Designing a minibinder against a winged helix-turn-helix regulator

Our target is a winged helix-turn-helix transcriptional regulator from Actinomycetes, or possibly one domain of it: MASARQVSGPCQAWPEDSGFIREVLDRIGDKWTVLTISTLSGGSLRYSDLQASVAGISQRMLTQTLKHLERDGLLTRTAHAEVPPRVEYALTDLGRSLIDAVRGMVDWAVAHHGEVAGNRAVSAVNGVGRARAVAG

We start from this 69-residue helical minibinder: SPEDAEDEREFEELMEGLRGATTSDHLVLYYVAFAQLRHKALRRGTPEGRRLARRIDEVLEQIAERLRQ

Backbone model:
Amino acid sequence: MASARQVSGPCQAWPEDSGFIREVLDRIGDKWTVLTISTLSGGSLRYSDLQASVAGISQRMLTQTLKHLERDGLLTRTAHAEVPPRVEYALTDLGRSLIDAVRGMVDWAVAHHGEVAGNRAVSAVNGVGRARAVAG
Amino acid sequence: SPEDAEDEREFEELMEGLRGATTSDHLVLYYVAFAQLRHKALRRGTPEGRRLARRIDEVLEQIAERLRQ
């Protein structure tokens, strides 16, 4: 029976870190994740308040989003002893630090979008069929 | 098309959320959400998608201006 994977101790962390960065990029690319984190950045909320604050999110999608975020340690779920129990969701420090990472990317985009657009305009003139027609 | 209609609803929902955005963290995350919708709208390959992307460009510029303040 062959082991399908080269599983080792900590020295395999870099390949998993590479996979993790893909997961991070996918997560910030997911609308529901982004909007849920945005809503919680203002403080802890109950499930019903979260659902009401994220326009258009279904219960199924919100539940799935919260489970993914809790699994990764980006938020906590706290059940307060009340009748019925009051359950609140809040970002962890790790979850808030993800906002800082996203801010860095957005700040870069905001600061440089004009330069990128200008470079694209130059590239389009030089690259779209023109490079072949002009290369003489 | 049904996909373009869905994108329009999503745009309206994002605009509603943006009106409640009061902090720079909110603005940063809505910038990302609108950018995602812009990308999706353009992948439709339809005139409707291109028109929506142009409307989103205006919103992204408004958010960018608020972030610079």

The site is mostly helical. The target presents a stretch from Ile28 to Gly42, another from Ile99 to Val110, and a loop at Ala55 and Gly56. Much of this surface is hydrophobic, with positive charges at Lys31 and Arg103. The binder lays its second helix across it, flanked by the first and third.

Every structure and outcome here is computed, with nothing measured in a lab. Each candidate edits the binder and is compared with the baseline, the best design so far.

1. We begin with L14V and H26L. Binder Leu14 rests against target Leu35, and binder His26 hydrogen-bonds to the backbone of target Ser38. Predicted affinity falls sharply, and the complex has no reliable arrangement. Valine has less reach, and a leucine side chain cannot make that hydrogen bond, so either edit could be responsible.

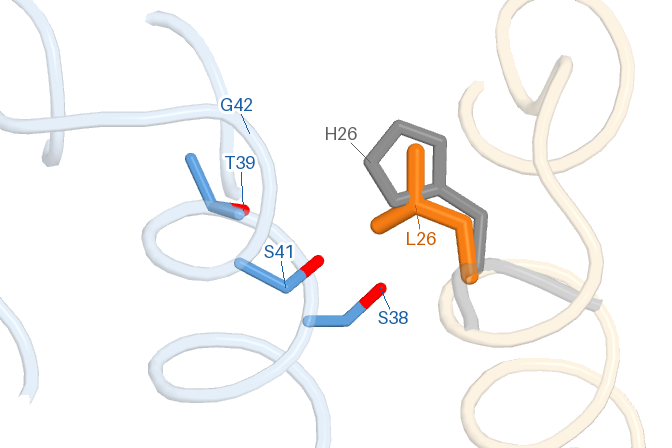
H26L laid onto the baseline's pose near target Ser38 and Ser41, with the old side chain gray, the new one orange and target residues blue. Dashes in these pictures mark polar contacts in a single prediction; the text counts only contacts that most of the models share.

2. Now take D25N and Y30L. Binder Asp25 lies against target Ile99 and forms a salt bridge with Arg103, while binder Tyr30 covers target Leu35. The pair is predicted to impair binding severely, leaving the binder's placement uncertain. Asparagine keeps roughly the shape of aspartate without its charge, which may matter beside an arginine, but the aromatic ring at position 30 is gone too.

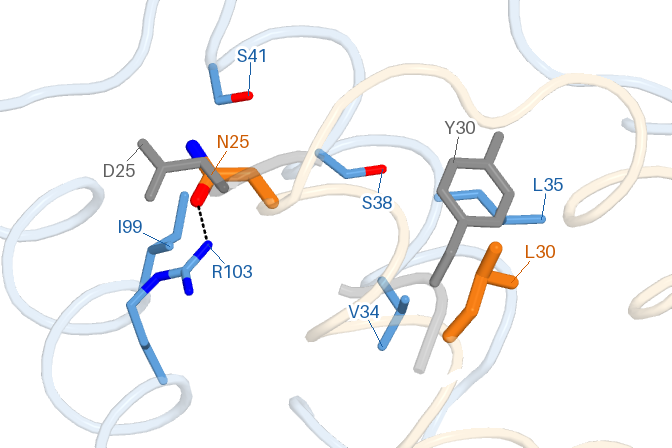
D25N and Y30L, with target Leu35, Ile99 and Arg103.

3. This candidate combines A33W and Q36H. Binder Ala33 just grazes target Val34 and Leu35. Binder Gln36 sits against target Gly29 and hydrogen-bonds to the backbone of Ile28, Gly29 and Lys31. We get a much lower predicted affinity and no dependable pose. Tryptophan may be too large for the space, and histidine may miss the backbone groups that glutamine reaches.

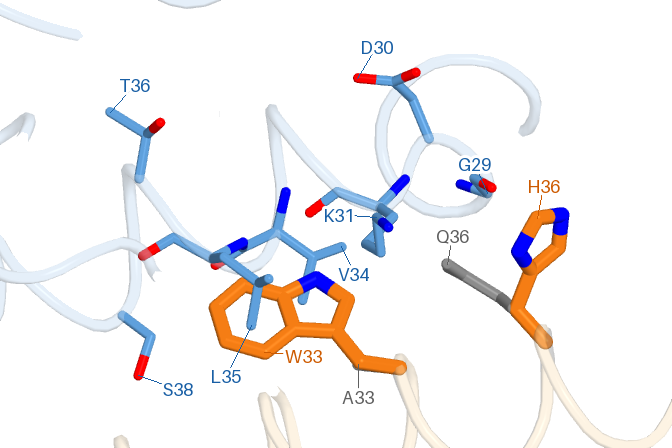
A33W and Q36H laid onto the baseline's pose, near target Gly29, Lys31, Val34 and Leu35.

4. Consider H26Q with Y30H. Binder His26 makes the hydrogen bond to target Ser38, and binder Tyr30 contacts target Leu35. Predicted affinity rises, and both edits enter the baseline. His30 keeps a ring against Leu35, while Gln26 only brushes target Ser38 and Ser41. Binder Leu29 and Val32 also lose their packing against target Val102 and Val34, respectively. The contacts do not explain the gain.

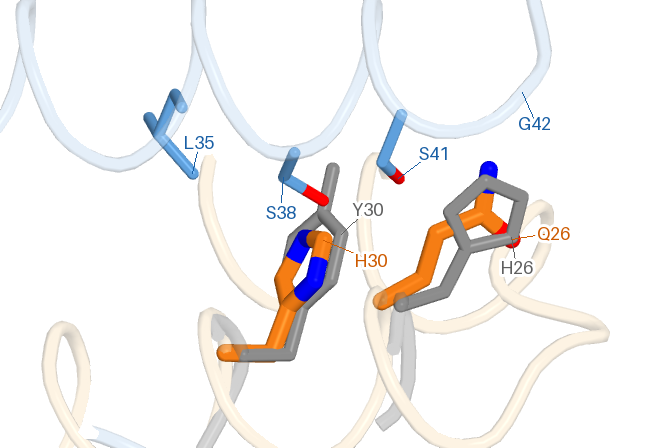
H26Q and Y30H, with target Leu35, Ser38 and Ser41.

5. Next come E13Q and L29V. In this baseline, binder Glu13 forms a salt bridge with target Lys31 and lies against Ala55 and Gly56. Binder Leu29 nestles among target Val34, Ile37, Ser38 and Ile99. The candidate scores far below the baseline. Gln13 keeps only Gly56, and Val29 touches Val34, Leu35 and Ser38 but neither isoleucine. Binder Leu14 and Gln36 lose packing as well. Valine seems too short for this hollow, though the missing salt bridge could contribute.

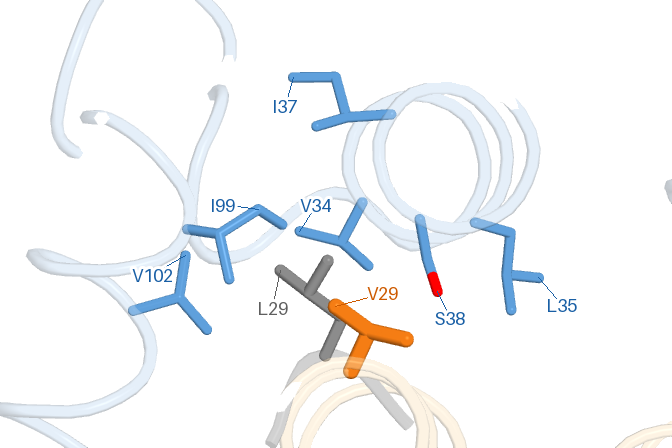
L29V, with target Val34, Ile37, Ser38 and Ile99.

6. Here we have E10D and Q26Y. Binder Glu10 packs against target Lys31 and pairs with its charge, while binder Gln26 skims target Ser38 and Ser41. This is expected to be a weaker binder. Asp10 preserves both interactions with Lys31, and Tyr26 now leans on Ser38. With no obvious contact lost, the cause is unclear.

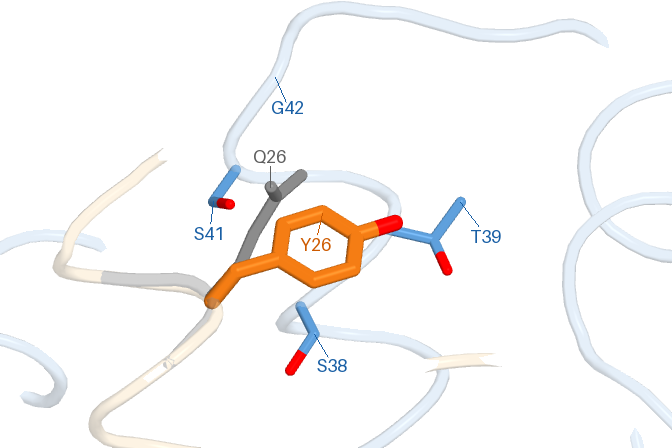
Q26Y, with target Ser38, Thr39 and Ser41.

7. The edits are E10R and L29I. Binder Glu10 is a salt-bridge partner of target Lys31, and binder Leu29 fills the hollow between target Val34, Ile37, Ser38 and Ile99. Predicted affinity is far lower, with no settled binding position. Arginine would bring a positive charge up to a lysine. Isoleucine matches leucine in size but branches nearer the backbone, so it may also fit poorly.

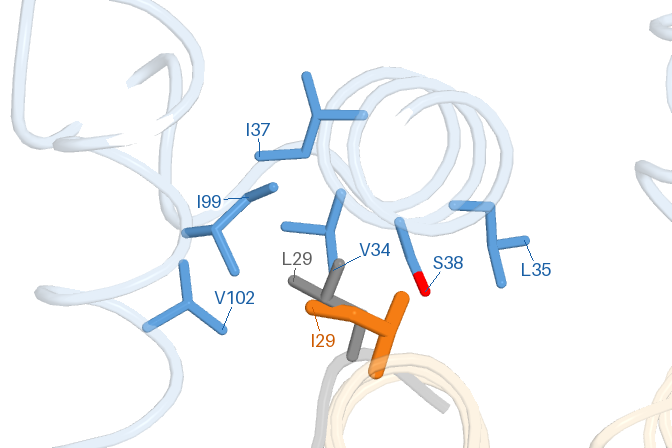
L29I, with target Val34, Ile37, Ser38 and Ile99.

8. We turn to D25H and H30L. Binder Asp25 contacts target Ile99 and pairs with Arg103, and binder His30 sits on target Leu35. The candidate is expected to bind much more weakly, and its docking is unresolved. As in candidate 2, a negative charge and a ring disappear together, so we cannot tell which loss matters more.

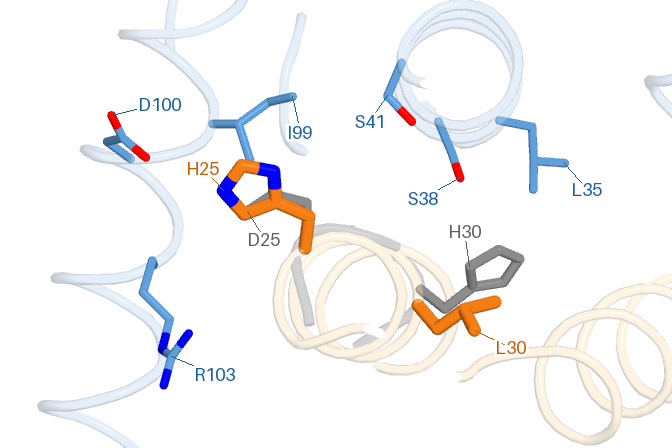
D25H and H30L, with target Leu35, Ile99 and Arg103.

9. Now try E10Q and S24Y. Binder Glu10 makes its salt bridge to target Lys31, and binder Ser24 hydrogen-bonds to target Arg103. Predicted affinity falls steeply. Gln10 hardly reaches Lys31, while Tyr24 lies against Arg103 and hydrogen-bonds to target Asp107. The lost charge pair is a plausible cause, since aspartate at position 10 came with a milder drop, though the bulky tyrosine may do harm of its own.

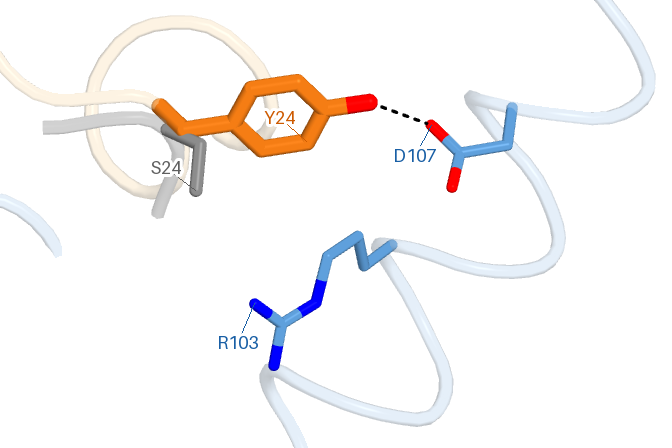
S24Y, with target Arg103 and Asp107.

10. This candidate pairs A33V with R68G. Binder Ala33 makes only glancing contact with target Val34 and Leu35, as binder Arg68 does with target Val110. Predicted affinity is much higher, and both edits are carried forward. Val33 packs against target Lys31, Val34 and Leu35, while Gly68 makes no lasting contact. Binder Leu29 regains target Val102, and binder Glu16 loosens from target Ala55. Valine probably fills a small hydrophobic gap, though this pair cannot assign the credit.

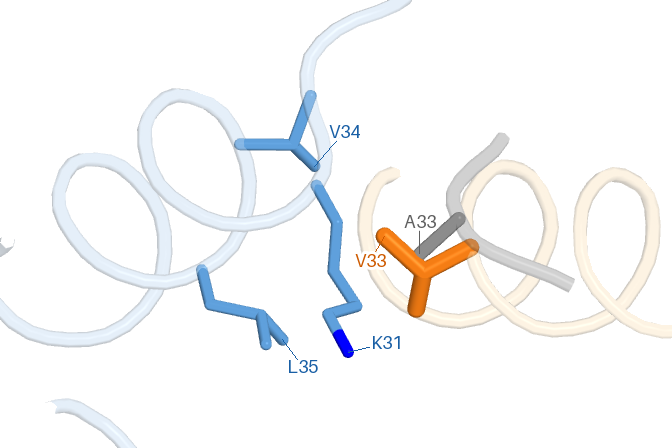
A33V, with target Lys31, Val34 and Leu35.

11. From the new baseline come E16Q and L29N. Binder Glu16 just brushes target Ala55, and binder Leu29 contacts target Val34, Ile37, Ser38, Ile99 and Val102. The edits are predicted to impair binding badly, and no trustworthy pose emerges. Asparagine is the likelier cause, because burying an amide among hydrophobic side chains strips away its water without offering good replacement partners.

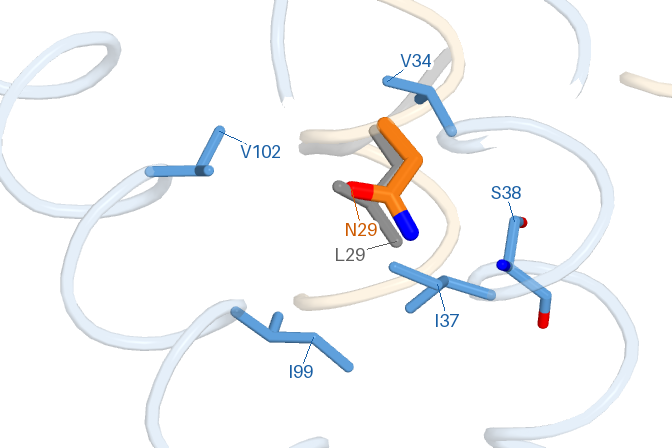
L29N laid onto the baseline's pose, with target Val34, Ile37, Ile99 and Val102.

12. Take the neighboring edits V32A and V33Y. Binder Val32 lightly touches target Ile28, Val102 and Val106, while binder Val33 sits against target Lys31, Val34 and Leu35. The result scores far below the baseline, with no clear placement. Recalling the tryptophan in candidate 3, we can suspect that position 33 has no room for a large ring, although shrinking Val32 may also cost something.

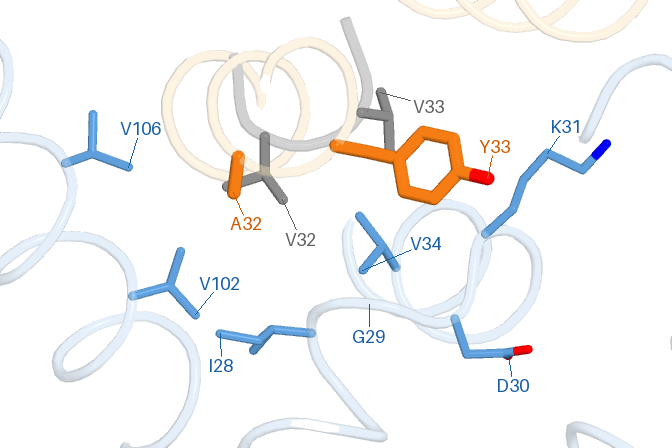
V32A and V33Y, with target Ile28, Lys31, Val34 and Val102.

13. Next are D25G and Q36A. Binder Asp25 rests on target Ile99 and pairs with Arg103, close to the like charge of target Asp100. Binder Gln36 lies on target Gly29 and hydrogen-bonds to the backbone there and at Ile28. Predicted affinity falls a long way. Gly25 scarcely touches Ile99, and Ala36 has no steady partner. Losing both polar anchors probably outweighs any relief from repulsion, and glycine may also loosen the helix.

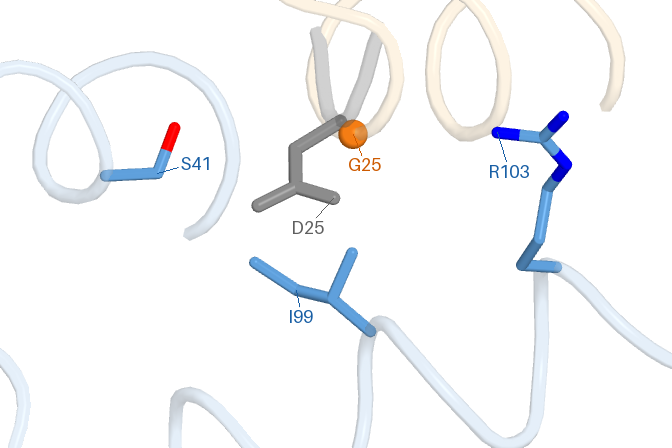
D25G, with target Ser41, Ile99 and Arg103.

14. Here the edits are E13S and Q36F. Binder Glu13 lies against target Ala55, and binder Gln36 bonds to the target backbone at Ile28 and Gly29. The candidate scores below the baseline. Ser13 only grazes Ala55 and Gly56, and Phe36 only grazes Gly29. Exposed backbone offers hydrogen bonds that a phenyl ring cannot make, which may explain part of the decline.

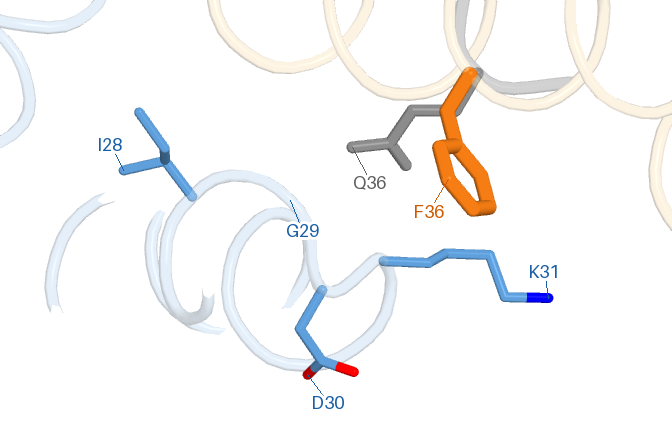
Q36F, with target Ile28, Gly29, Asp30 and Lys31.

15. We move to D25Y and L67F. Binder Asp25 sits by target Ile99 and Asp100 and pairs with Arg103, while binder Leu67 makes faint contact with target Arg103 and Val106. We can expect a far weaker binder, and its position on the target is uncertain. Asparagine, histidine, glycine and tyrosine at position 25 all accompany large losses. That points to the negative charge, although each comes with a second edit.

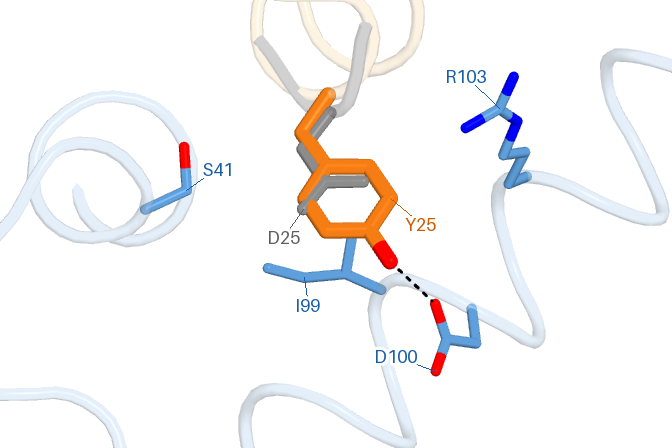
D25Y, with target Ile99, Asp100 and Arg103.

16. Consider E13R and Y31T. Binder Glu13 contacts target Ala55, and binder Tyr31 spans target Val106 and Val110. Predicted affinity is lower. Arg13 keeps Ala55 but brings its positive charge near target Lys31, and Thr31 reaches only Val106. Binder Val32 gains packing against target Val34. Charge repulsion and reduced hydrophobic cover are both reasonable explanations for the drop.

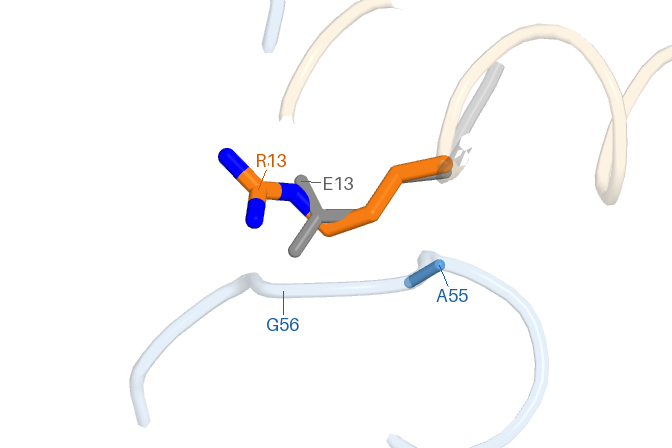
E13R, with target Ala55 and Gly56.

17. This candidate carries V33A and Q36N. Binder Val33 packs against target Lys31, Val34 and Leu35, and binder Gln36 bonds to the target backbone at Ile28 and Gly29. Predicted affinity falls. Asn36 keeps the glutamine's contacts, whereas Ala33 hardly touches Val34 and Leu35. Elsewhere, binder Glu13 gains target Gly56, binder Leu29 loses target Val102, and binder Gln26 loses a hydrogen bond that it makes to the target's Ser38 backbone in this baseline. The pattern supports a role for Val33 in seating the helix, without isolating it.

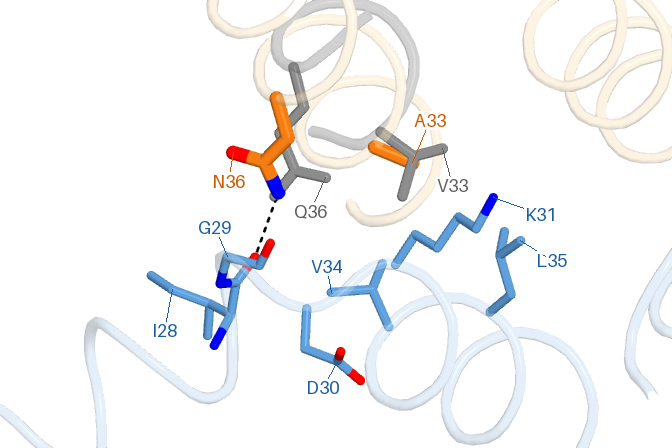
V33A and Q36N, with target Ile28, Gly29, Val34 and Leu35.

18. Now we have S24Q and V28A. Binder Ser24 hydrogen-bonds to target Arg103, and binder Val28 lies against target Val102, Arg103 and Val106. Predicted affinity is about the same, so the baseline stays. Gln24 merely brushes Arg103, and Ala28 keeps Arg103 and Val106 but gives up Val102. The lost contacts seem dispensable, unless the edits offset each other.

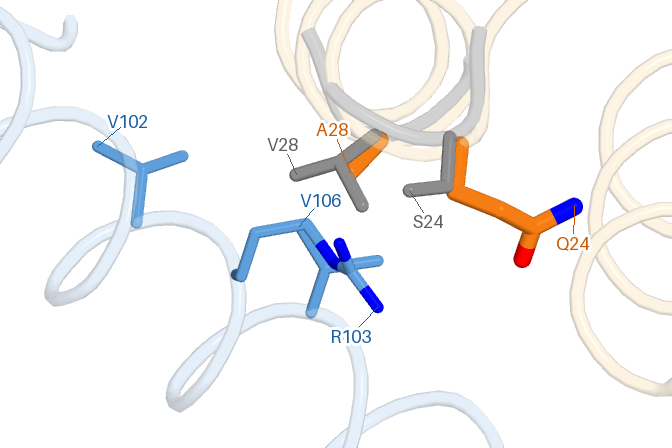
S24Q and V28A, with target Val102, Arg103 and Val106.

19. Take Q26L together with L29I. Binder Gln26 hydrogen-bonds to the backbone of target Ser38, and binder Leu29 sits among target Val34, Ile37, Ser38, Ile99 and Val102. Predicted affinity is much lower, and the complex has no convincing pose. These replacements also appear in candidates 1 and 7, with similar results. Loss of the polar group, altered branching, or both may be responsible.

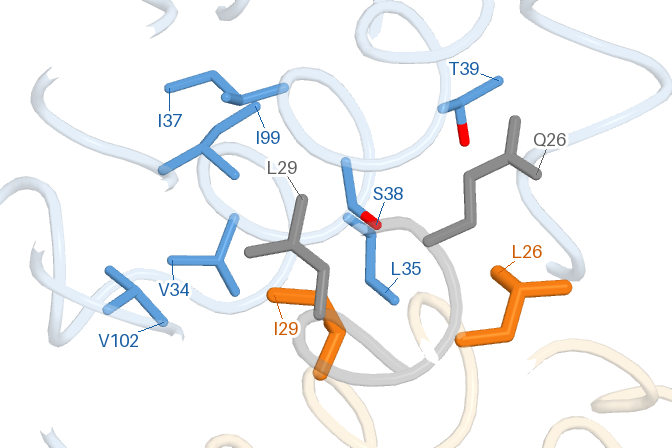
Q26L and L29I, with target Val34, Ile37, Ser38 and Ile99.

The best design overall is candidate 10, which carries H26Q, Y30H, A33V and R68G: SPEDAEDEREFEELMEGLRGATTSDQLVLHYVVFAQLRHKALRRGTPEGRRLARRIDEVLEQIAERLGQ

Its interface is modelled with confidence, and its predicted affinity is far higher than that of the starting design.

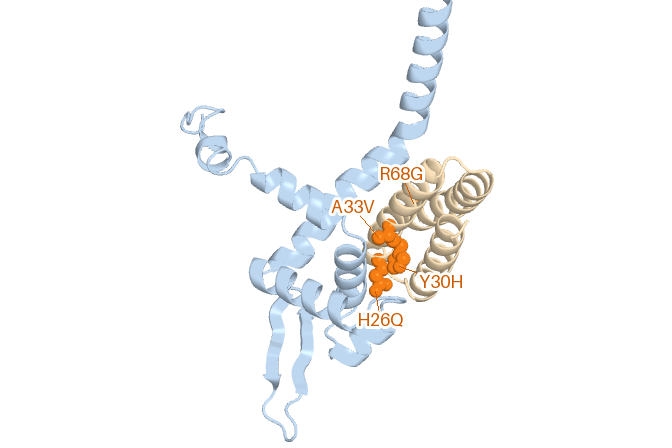
The whole final complex, with the target pale blue, the binder pale orange and the side chains that differ from the start as orange spheres.

So what does this target want? Because the edits come in pairs, our reading of each position is an inference. At the center, the predictions favor hydrophobic side chains of the right shape on the binder's second helix. Leu29 fills the hollow formed by target Val34, Ile37, Ser38, Ile99 and Val102, and candidates with valine, isoleucine or asparagine there all fare much worse. Binder Val33 suits the gap by target Lys31, Val34 and Leu35, where alanine seems too small and large rings too bulky. Beside them, binder His30 and Leu14 cover target Leu35, and binder Tyr31 covers target Val106 and Val110.

Around that center, the predictions favor acids facing the target's positive charges: binder Asp25 at Arg103 and binder Glu10 at Lys31. They also favor polar side chains that can reach the target's backbone, with binder Gln26 at Ser38 and binder Gln36 at Ile28 and Gly29. Binder positions 24 and 28 appear to allow modest changes, and position 68 needs no target contact.

The predictions argue against removing those acids, placing arginine near target Lys31, putting leucine at binder positions 26 or 30, trading binder Gln36 for a nonpolar residue, and disturbing the fit of binder Leu29 and Val33.